# Substitutions at the interface of a minibinder and a nuclear transport factor 2 family protein

The starting design was an 88-residue minibinder, modelled with its first helix and two of its strands against a bacterial protein of the nuclear transport factor 2 family. All structures and changes in binding described here were computed, and none was measured in the laboratory.

Target sequence: MKQQGQEDNMSRSKPGTAGPLSANAEFDESKMRAFAKHFFDSAESDDKDNFLACFAPEAIIWINTGELELTPSQTAEVLMVQLSGAITDKKYEQRRVNVFPGGFVERHLLCGTRKTDGYRVEMPACLVIEVNDEGKITRIDNYEDSAKAAEFYE

Starting design: SGKSYVVILVEIVLSILFNFIDDKEKVIEEGKKFLKKVEALKESEGYVRLEFDDEESGQKFAARIDIEDRDEAIEELKKLIKEMEEKL

Structure prediction before any mutation:
Amino acid sequence: MKQQGQEDNMSRSKPGTAGPLSANAEFDESKMRAFAKHFFDSAESDDKDNFLACFAPEAIIWINTGELELTPSQTAEVLMVQLSGAITDKKYEQRRVNVFPGGFVERHLLCGTRKTDGYRVEMPACLVIEVNDEGKITRIDNYEDSAKAAEFYE
Amino acid sequence: SGKSYVVILVEIVLSILFNFIDDKEKVIEEGKKFLKKVEALKESEGYVRLEFDDEESGQKFAARIDIEDRDEAIEELKKLIKEMEEKL
């Protein structure tokens, strides 16, 4: 018998394995780390559909600057229309992720080149991200350098 | 302009709401209410809260806005409101 032939019974679709947690709610560190990478890759590439799919319906994104509270759709508008309209070469640099049951923390530099004058902006940020048992983001607490954030729009 | 990031965020959020809310006059009215709060500041520096919660569209926004120069903020908000009115 072909023992390696077990691959042939794999389903065409693997719904329920996309999130950071399995269907049986066991914490899988590597899945959470992959989810974190996917989330910020989606934001970096302006992939609105994949970005929005990461959130639970009632998710809130809090930003320390102004104690601003946004929905996922409003956040996508800020990152993918307003910011990407102001800069080129948008990129999350120096990503460092710590994962744990219930979420992760990412630290990074959000970087870009201003379209108005070619000046390079690098904004440090720390994001505390809560993920529910279904593998969806329920809350982001975003701590950023507000002075650097303003520089993107000068 | 020497606008703070918080003022820029308010302008972005109001522009988003204008694009997502069918009743454009409602968004403009909220902008005007915020402008009146800034005009009522007793000193050039202060803060104002902007809050919007529209049941019909489900759009919600809340922020604390630090105002570093009241007269400059008033000028920028009037410009933004005029731009929104011109899109009607």

Along the binder's first helix, Tyr5, Ile8, Leu9, Ile12, Ile16 and Phe20 formed a largely hydrophobic ridge that rested on the target. The binder's second strand ran beside target residues Gly66 to Glu69, joined to them by backbone hydrogen bonds from Ala62 and Arg64. Binder Gln59 and the backbone of Lys60 hydrogen bonded to target Gln74, while Arg49, on the first strand, formed a salt bridge with target Glu67.

Each variant was compared with the baseline, the best design at that point. Substitutions always refer to binder residues.

## The strands facing the target

Arg49Glu weakened predicted binding relative to the baseline. The arginine had paired with target Glu67, and with glutamate in its place the complex could not be modelled confidently. Bringing like charges together probably turned an attraction into a repulsion.

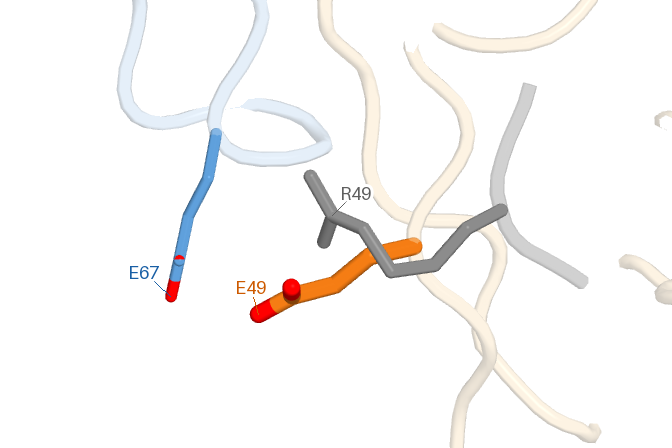
Arg49Glu beside target Glu67, with the old side chain in gray, the new one in orange and the target in blue. Each close-up shows one of several predicted models, with close polar atoms joined by dashes; only those that persist from model to model count as bonds in the text.

Phe61Arg was predicted to reduce affinity for the target. The phenylalanine, on the second strand, had only grazed target Leu68 and Glu69, and the variant had no reliable placement. A charged group may have been poorly suited to the neighbourhood of the target's leucines.

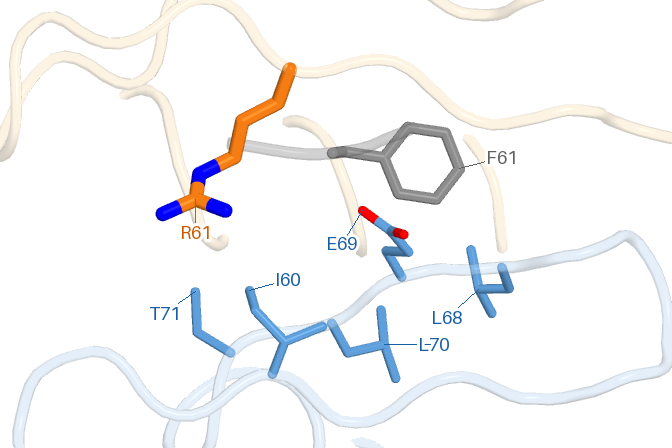
Phe61Arg laid onto the earlier design's pose, with target Ile60 and Leu68 to Thr71.

With Phe61Trp, the modelled complex seemed more loosely bound, and its arrangement was again uncertain. Since tryptophan is uncharged, charge alone could not explain both results at this position. Limited room for a longer or wider side chain offered a possible common cause.

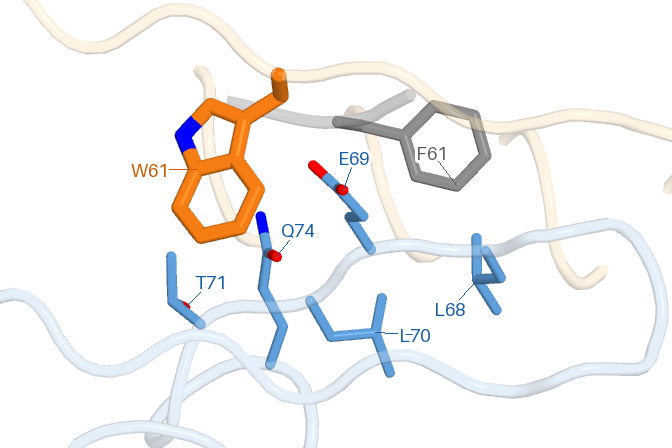
Phe61Trp laid onto the earlier design's pose, with target Leu68 to Thr71 and Gln74.

## The hydrophobic face of the helix

With Leu9Glu, the binder was predicted to grip the target less well. The leucine had lain against target Thr65 and Leu68, whereas the variant gave no dependable binding geometry. Burying a carboxylate there would probably strip it of water without supplying a compensating charge.

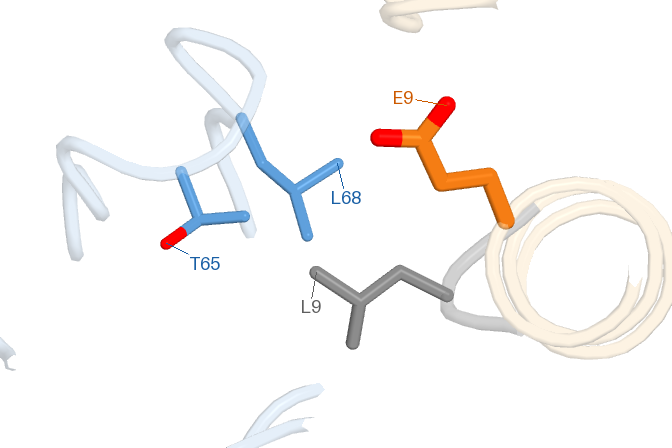
Leu9Glu laid onto the earlier design's pose, with target Thr65 and Leu68.

The Ile16Gln variant was a weaker predicted binder than the baseline. The isoleucine had rested against target Gln74 and Glu77, and its replacement left the docking uncertain. Both target residues have polar tips, but their aliphatic stems may have favored a nonpolar partner.

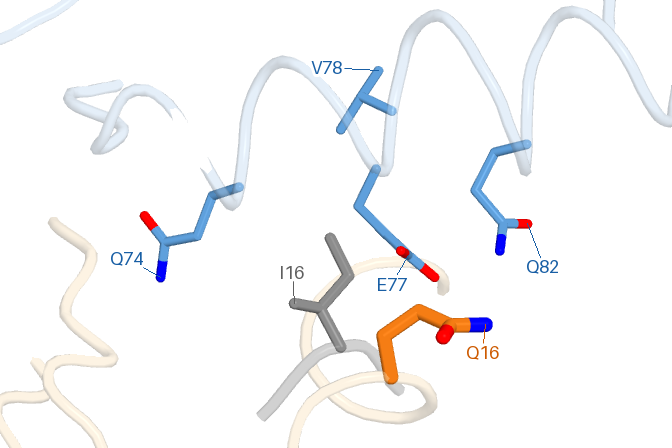
Ile16Gln with target Gln74, Glu77, Val78 and Gln82.

## The second strand and the flank of the helix

Incorporating Ala62Ser raised predicted affinity, and this variant became the baseline. The alanine had made a backbone hydrogen bond with target Glu69, whereas the serine only brushed Gly66 to Glu69. Meanwhile, binder Phe61 gained packing against target Leu70. A small shift of the strand may therefore have mattered more than any contact of the new hydroxyl.

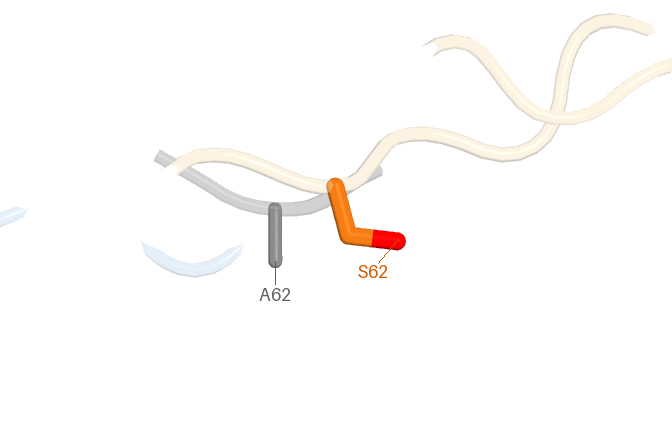
Ala62Ser, with no target residue close enough to be drawn.

Ser15Arg left predicted binding about level with the baseline and was not retained. The serine, on the first helix, had made glancing contact with target Gln82. The arginine also grazed target Glu77, but formed no salt bridge despite their opposite charges.

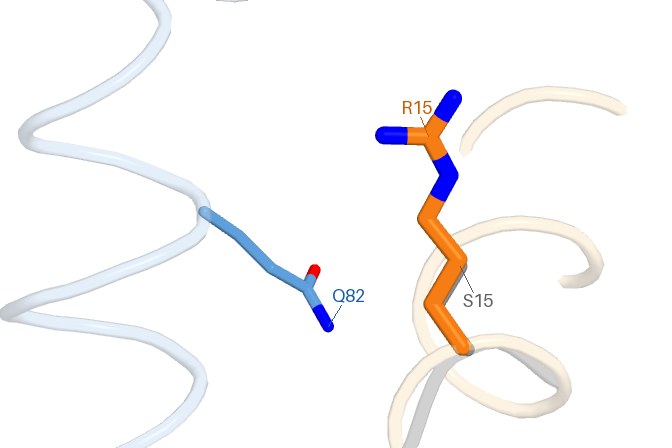
Ser15Arg with target Gln82.

Phe61Leu was predicted to enhance affinity greatly, and it joined Ala62Ser in the baseline. The phenylalanine had by then packed against target Leu68, Leu70 and Gln74. The leucine kept only Leu70, and binder Tyr5 lost its packing on target Ala150, so the contacts alone did not explain the gain. Taken with the arginine and tryptophan variants, the result suggested that a smaller nonpolar side chain let the strand settle more comfortably.

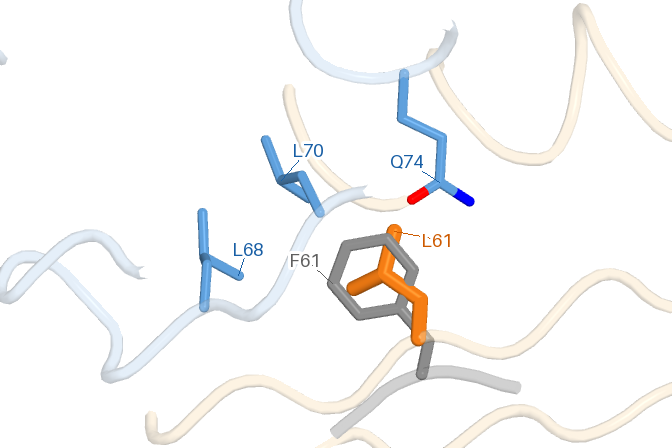
Phe61Leu with target Leu68, Leu70 and Gln74.

## The aromatic residues at the far end of the helix

With Phe20Val, the computed complex appeared less tightly bound. The phenylalanine had covered Ser73, Gln74 and Glu77 on a target helix, while the valine made no lasting contact, presumably because it was too short. A hydrogen bond gained between the binder's Lys60 backbone and target Gln74 did not make up the difference.

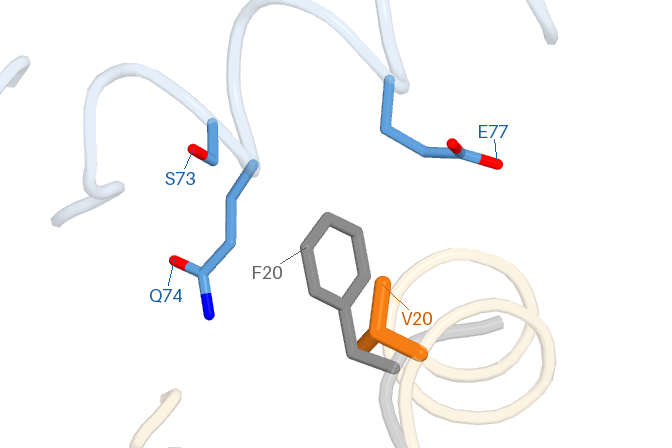
Phe20Val with target Ser73, Gln74 and Glu77.

With Phe18Trp, the binder was expected to hold the target about as well as before, and the baseline was unchanged. Neither ring made persistent contact with the target, so the added aromatic surface apparently had nothing to engage.

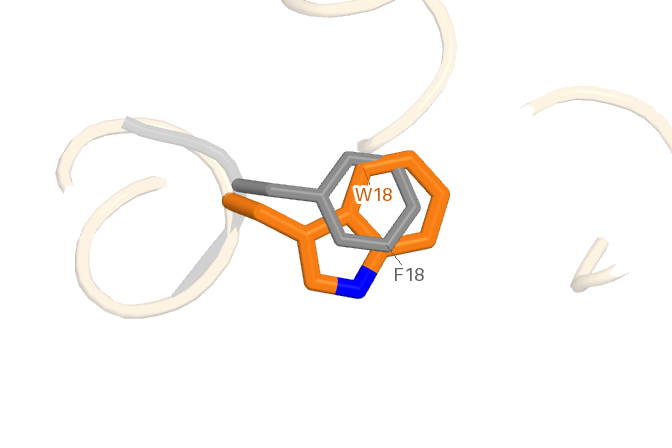
Phe18Trp, with no target residue near enough to be shown.

## Around target Leu68 and Gln74

The Ala63Tyr variant was a far weaker predicted binder. The alanine, on the second strand, had lightly touched target Gly66 and Leu68, and the tyrosine variant could not be positioned with confidence. Its large ring probably crowded a place where the two chains ran close together.

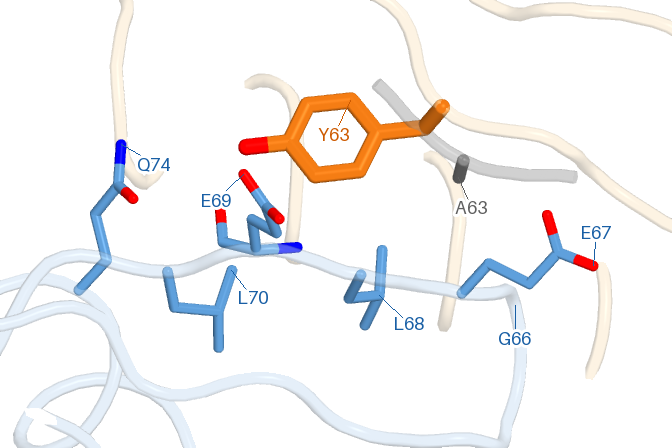
Ala63Tyr laid onto the earlier design's pose, with target Gly66 to Leu70 and Gln74.

Incorporating Gln59Ser lowered the computed affinity. From the second strand, the glutamine had hydrogen bonded to target Gln74, whereas the serine had no consistent partner on the target. Serine can also form hydrogen bonds, so the loss most likely reflected its shorter reach.

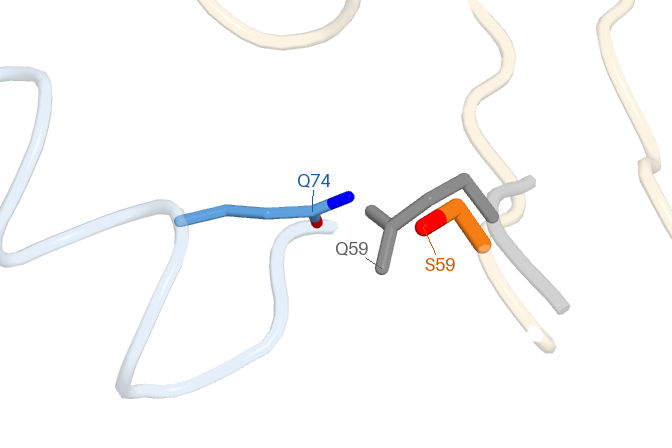
Gln59Ser with target Gln74.

Val13Thr caused predicted binding to deteriorate. Both residues at this helix position only skimmed target Leu68, and the variant even gained packing of binder Tyr5 on target Ser146 and of binder Ala63 on target Leu68. The contacts thus left the decline unexplained, although the similar shapes of valine and threonine pointed to added polarity as a possible cost.

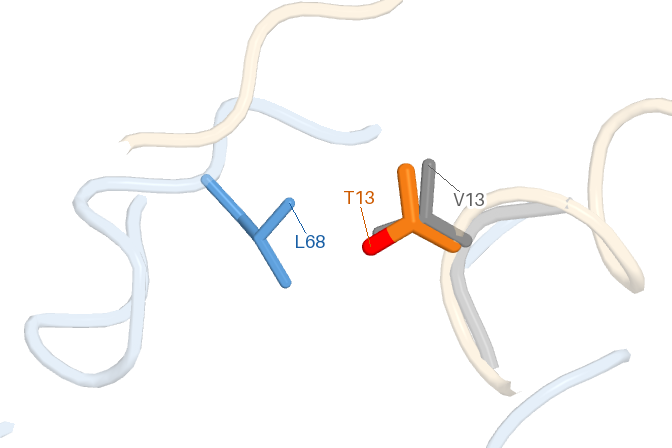
Val13Thr with target Leu68.

## The target loop at Gly66 and Glu67

Arg64Gln was predicted to reduce affinity compared with the baseline. The arginine had hydrogen bonded to target Gly66 through the backbone, and had both packed against and formed a salt bridge with target Glu67. The glutamine kept only the backbone bond, and binder Arg49 lost its own bridge to Glu67. Binder Tyr5 regained target Ala150, but the lost charge pairing probably outweighed this.

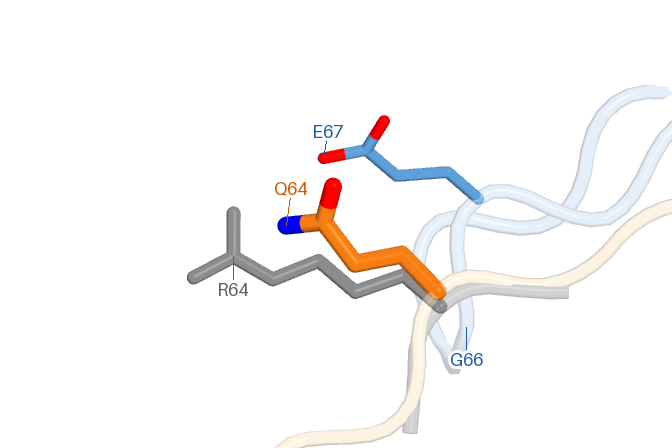
Arg64Gln with target Gly66 and Glu67.

With Arg64His, the modelled complex also seemed looser. The histidine preserved the backbone bond and the packing on target Glu67, and the binder's Lys60 backbone gained a hydrogen bond to target Gln74. The salt bridge from position 64 was nevertheless absent. As histidine is mostly uncharged at neutral pH, both replacements suggested that this loop favored a long, positive side chain.

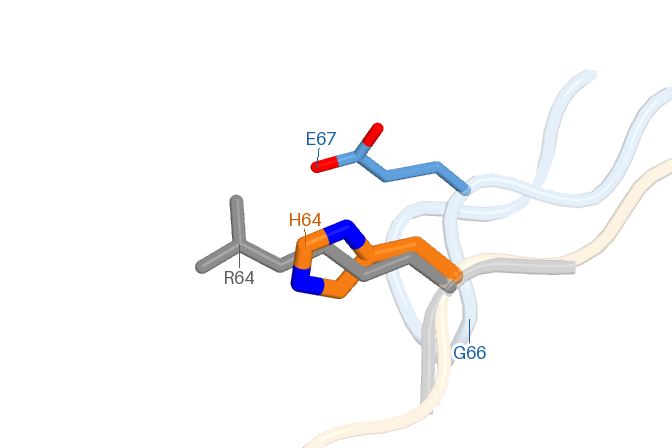
Arg64His with target Gly66 and Glu67.

## Along the target helix from Ser73 to Gln82

With Phe20Leu, the binder's predicted grip was about the same, and the substitution was not kept. Of the phenylalanine's target partners, Ser73, Gln74 and Glu77, the leucine retained only Gln74. Binder Ile16 gained packing on target Glu77 and binder Lys60 a backbone hydrogen bond to Gln74, while binder Ile12 lost its backbone bond to target Gln82. Unlike valine, leucine was apparently long enough to maintain useful contact.

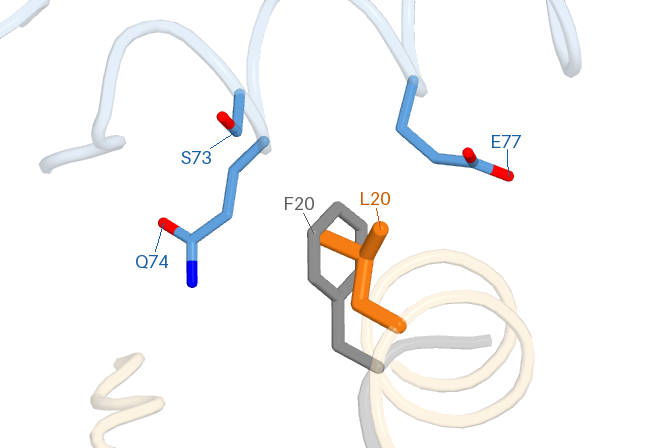
Phe20Leu with target Ser73, Gln74 and Glu77.

The Ser15Gly variant was a stronger predicted binder and became the baseline. The serine had just reached target Gln82, and the glycine made similarly faint contact with Glu77 and Gln82, which did not account for the gain. Glycine usually destabilizes a helix, but it may have allowed a closer approach here than either serine or arginine.

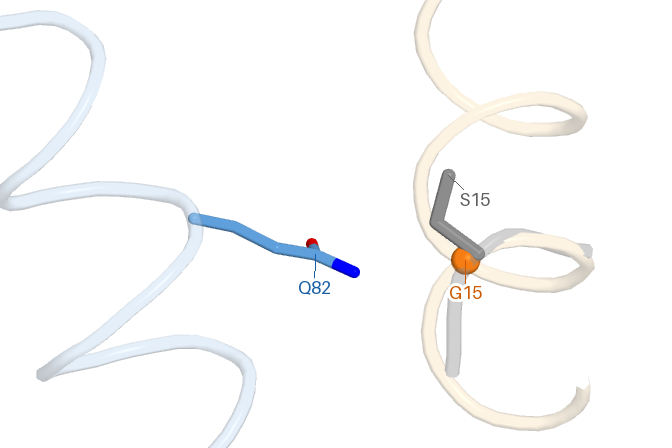
Ser15Gly with target Gln82.

Incorporating Phe20Leu into the baseline that now carried Gly15 left expected affinity essentially unaltered, and phenylalanine was retained. Packing at position 20 again narrowed from target Ser73, Gln74 and Glu77 to Gln74 alone. Binder Ile16 again picked up target Glu77, perhaps compensating for the missing ring.

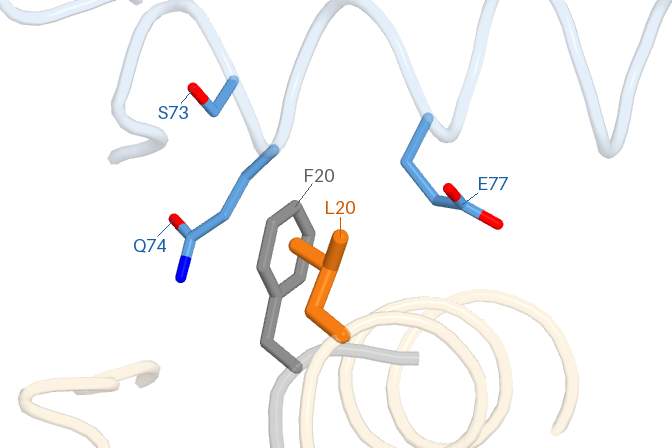
Phe20Leu shown against target Ser73, Gln74 and Glu77.

## The interface as a whole

The best design combined Ala62Ser, Phe61Leu and Ser15Gly. It was predicted to bind far better than the starting design, and its interface was modelled with confidence.

Final design: SGKSYVVILVEIVLGILFNFIDDKEKVIEEGKKFLKKVEALKESEGYVRLEFDDEESGQKLSARIDIEDRDEAIEELKKLIKEMEEKL

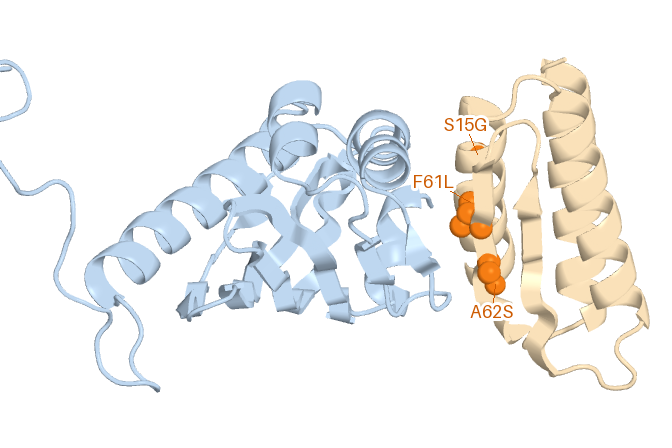
The whole final complex, with the target in pale blue, the binder in pale orange and the side chains that differ from the start as orange spheres.

The predictions favored a binder that laid a nonpolar helix face on this target. Binder Leu9 met target Thr65 and Ile16 met target Gln74 and Val78, while position 20 needed the reach of phenylalanine or leucine. Binder Tyr5, Ile8, Ile12 and Asn19 also contacted the target, but were never varied. On the strands, the preferred residues were arginines at 49 and 64 beside target Glu67, glutamine at 59 for target Gln74, and leucine at 61 against target Leu70. Small residues were favored at several points of light contact, namely glycine at 15, serine at 62 and alanine at 63.

The same predictions argued against polar replacements at binder positions 9, 13 and 16, loss of positive charge near target Glu67, and side chains too short to reach the target from 20 or 59. They also disfavored added bulk on the second strand, at position 61 and above all at 63.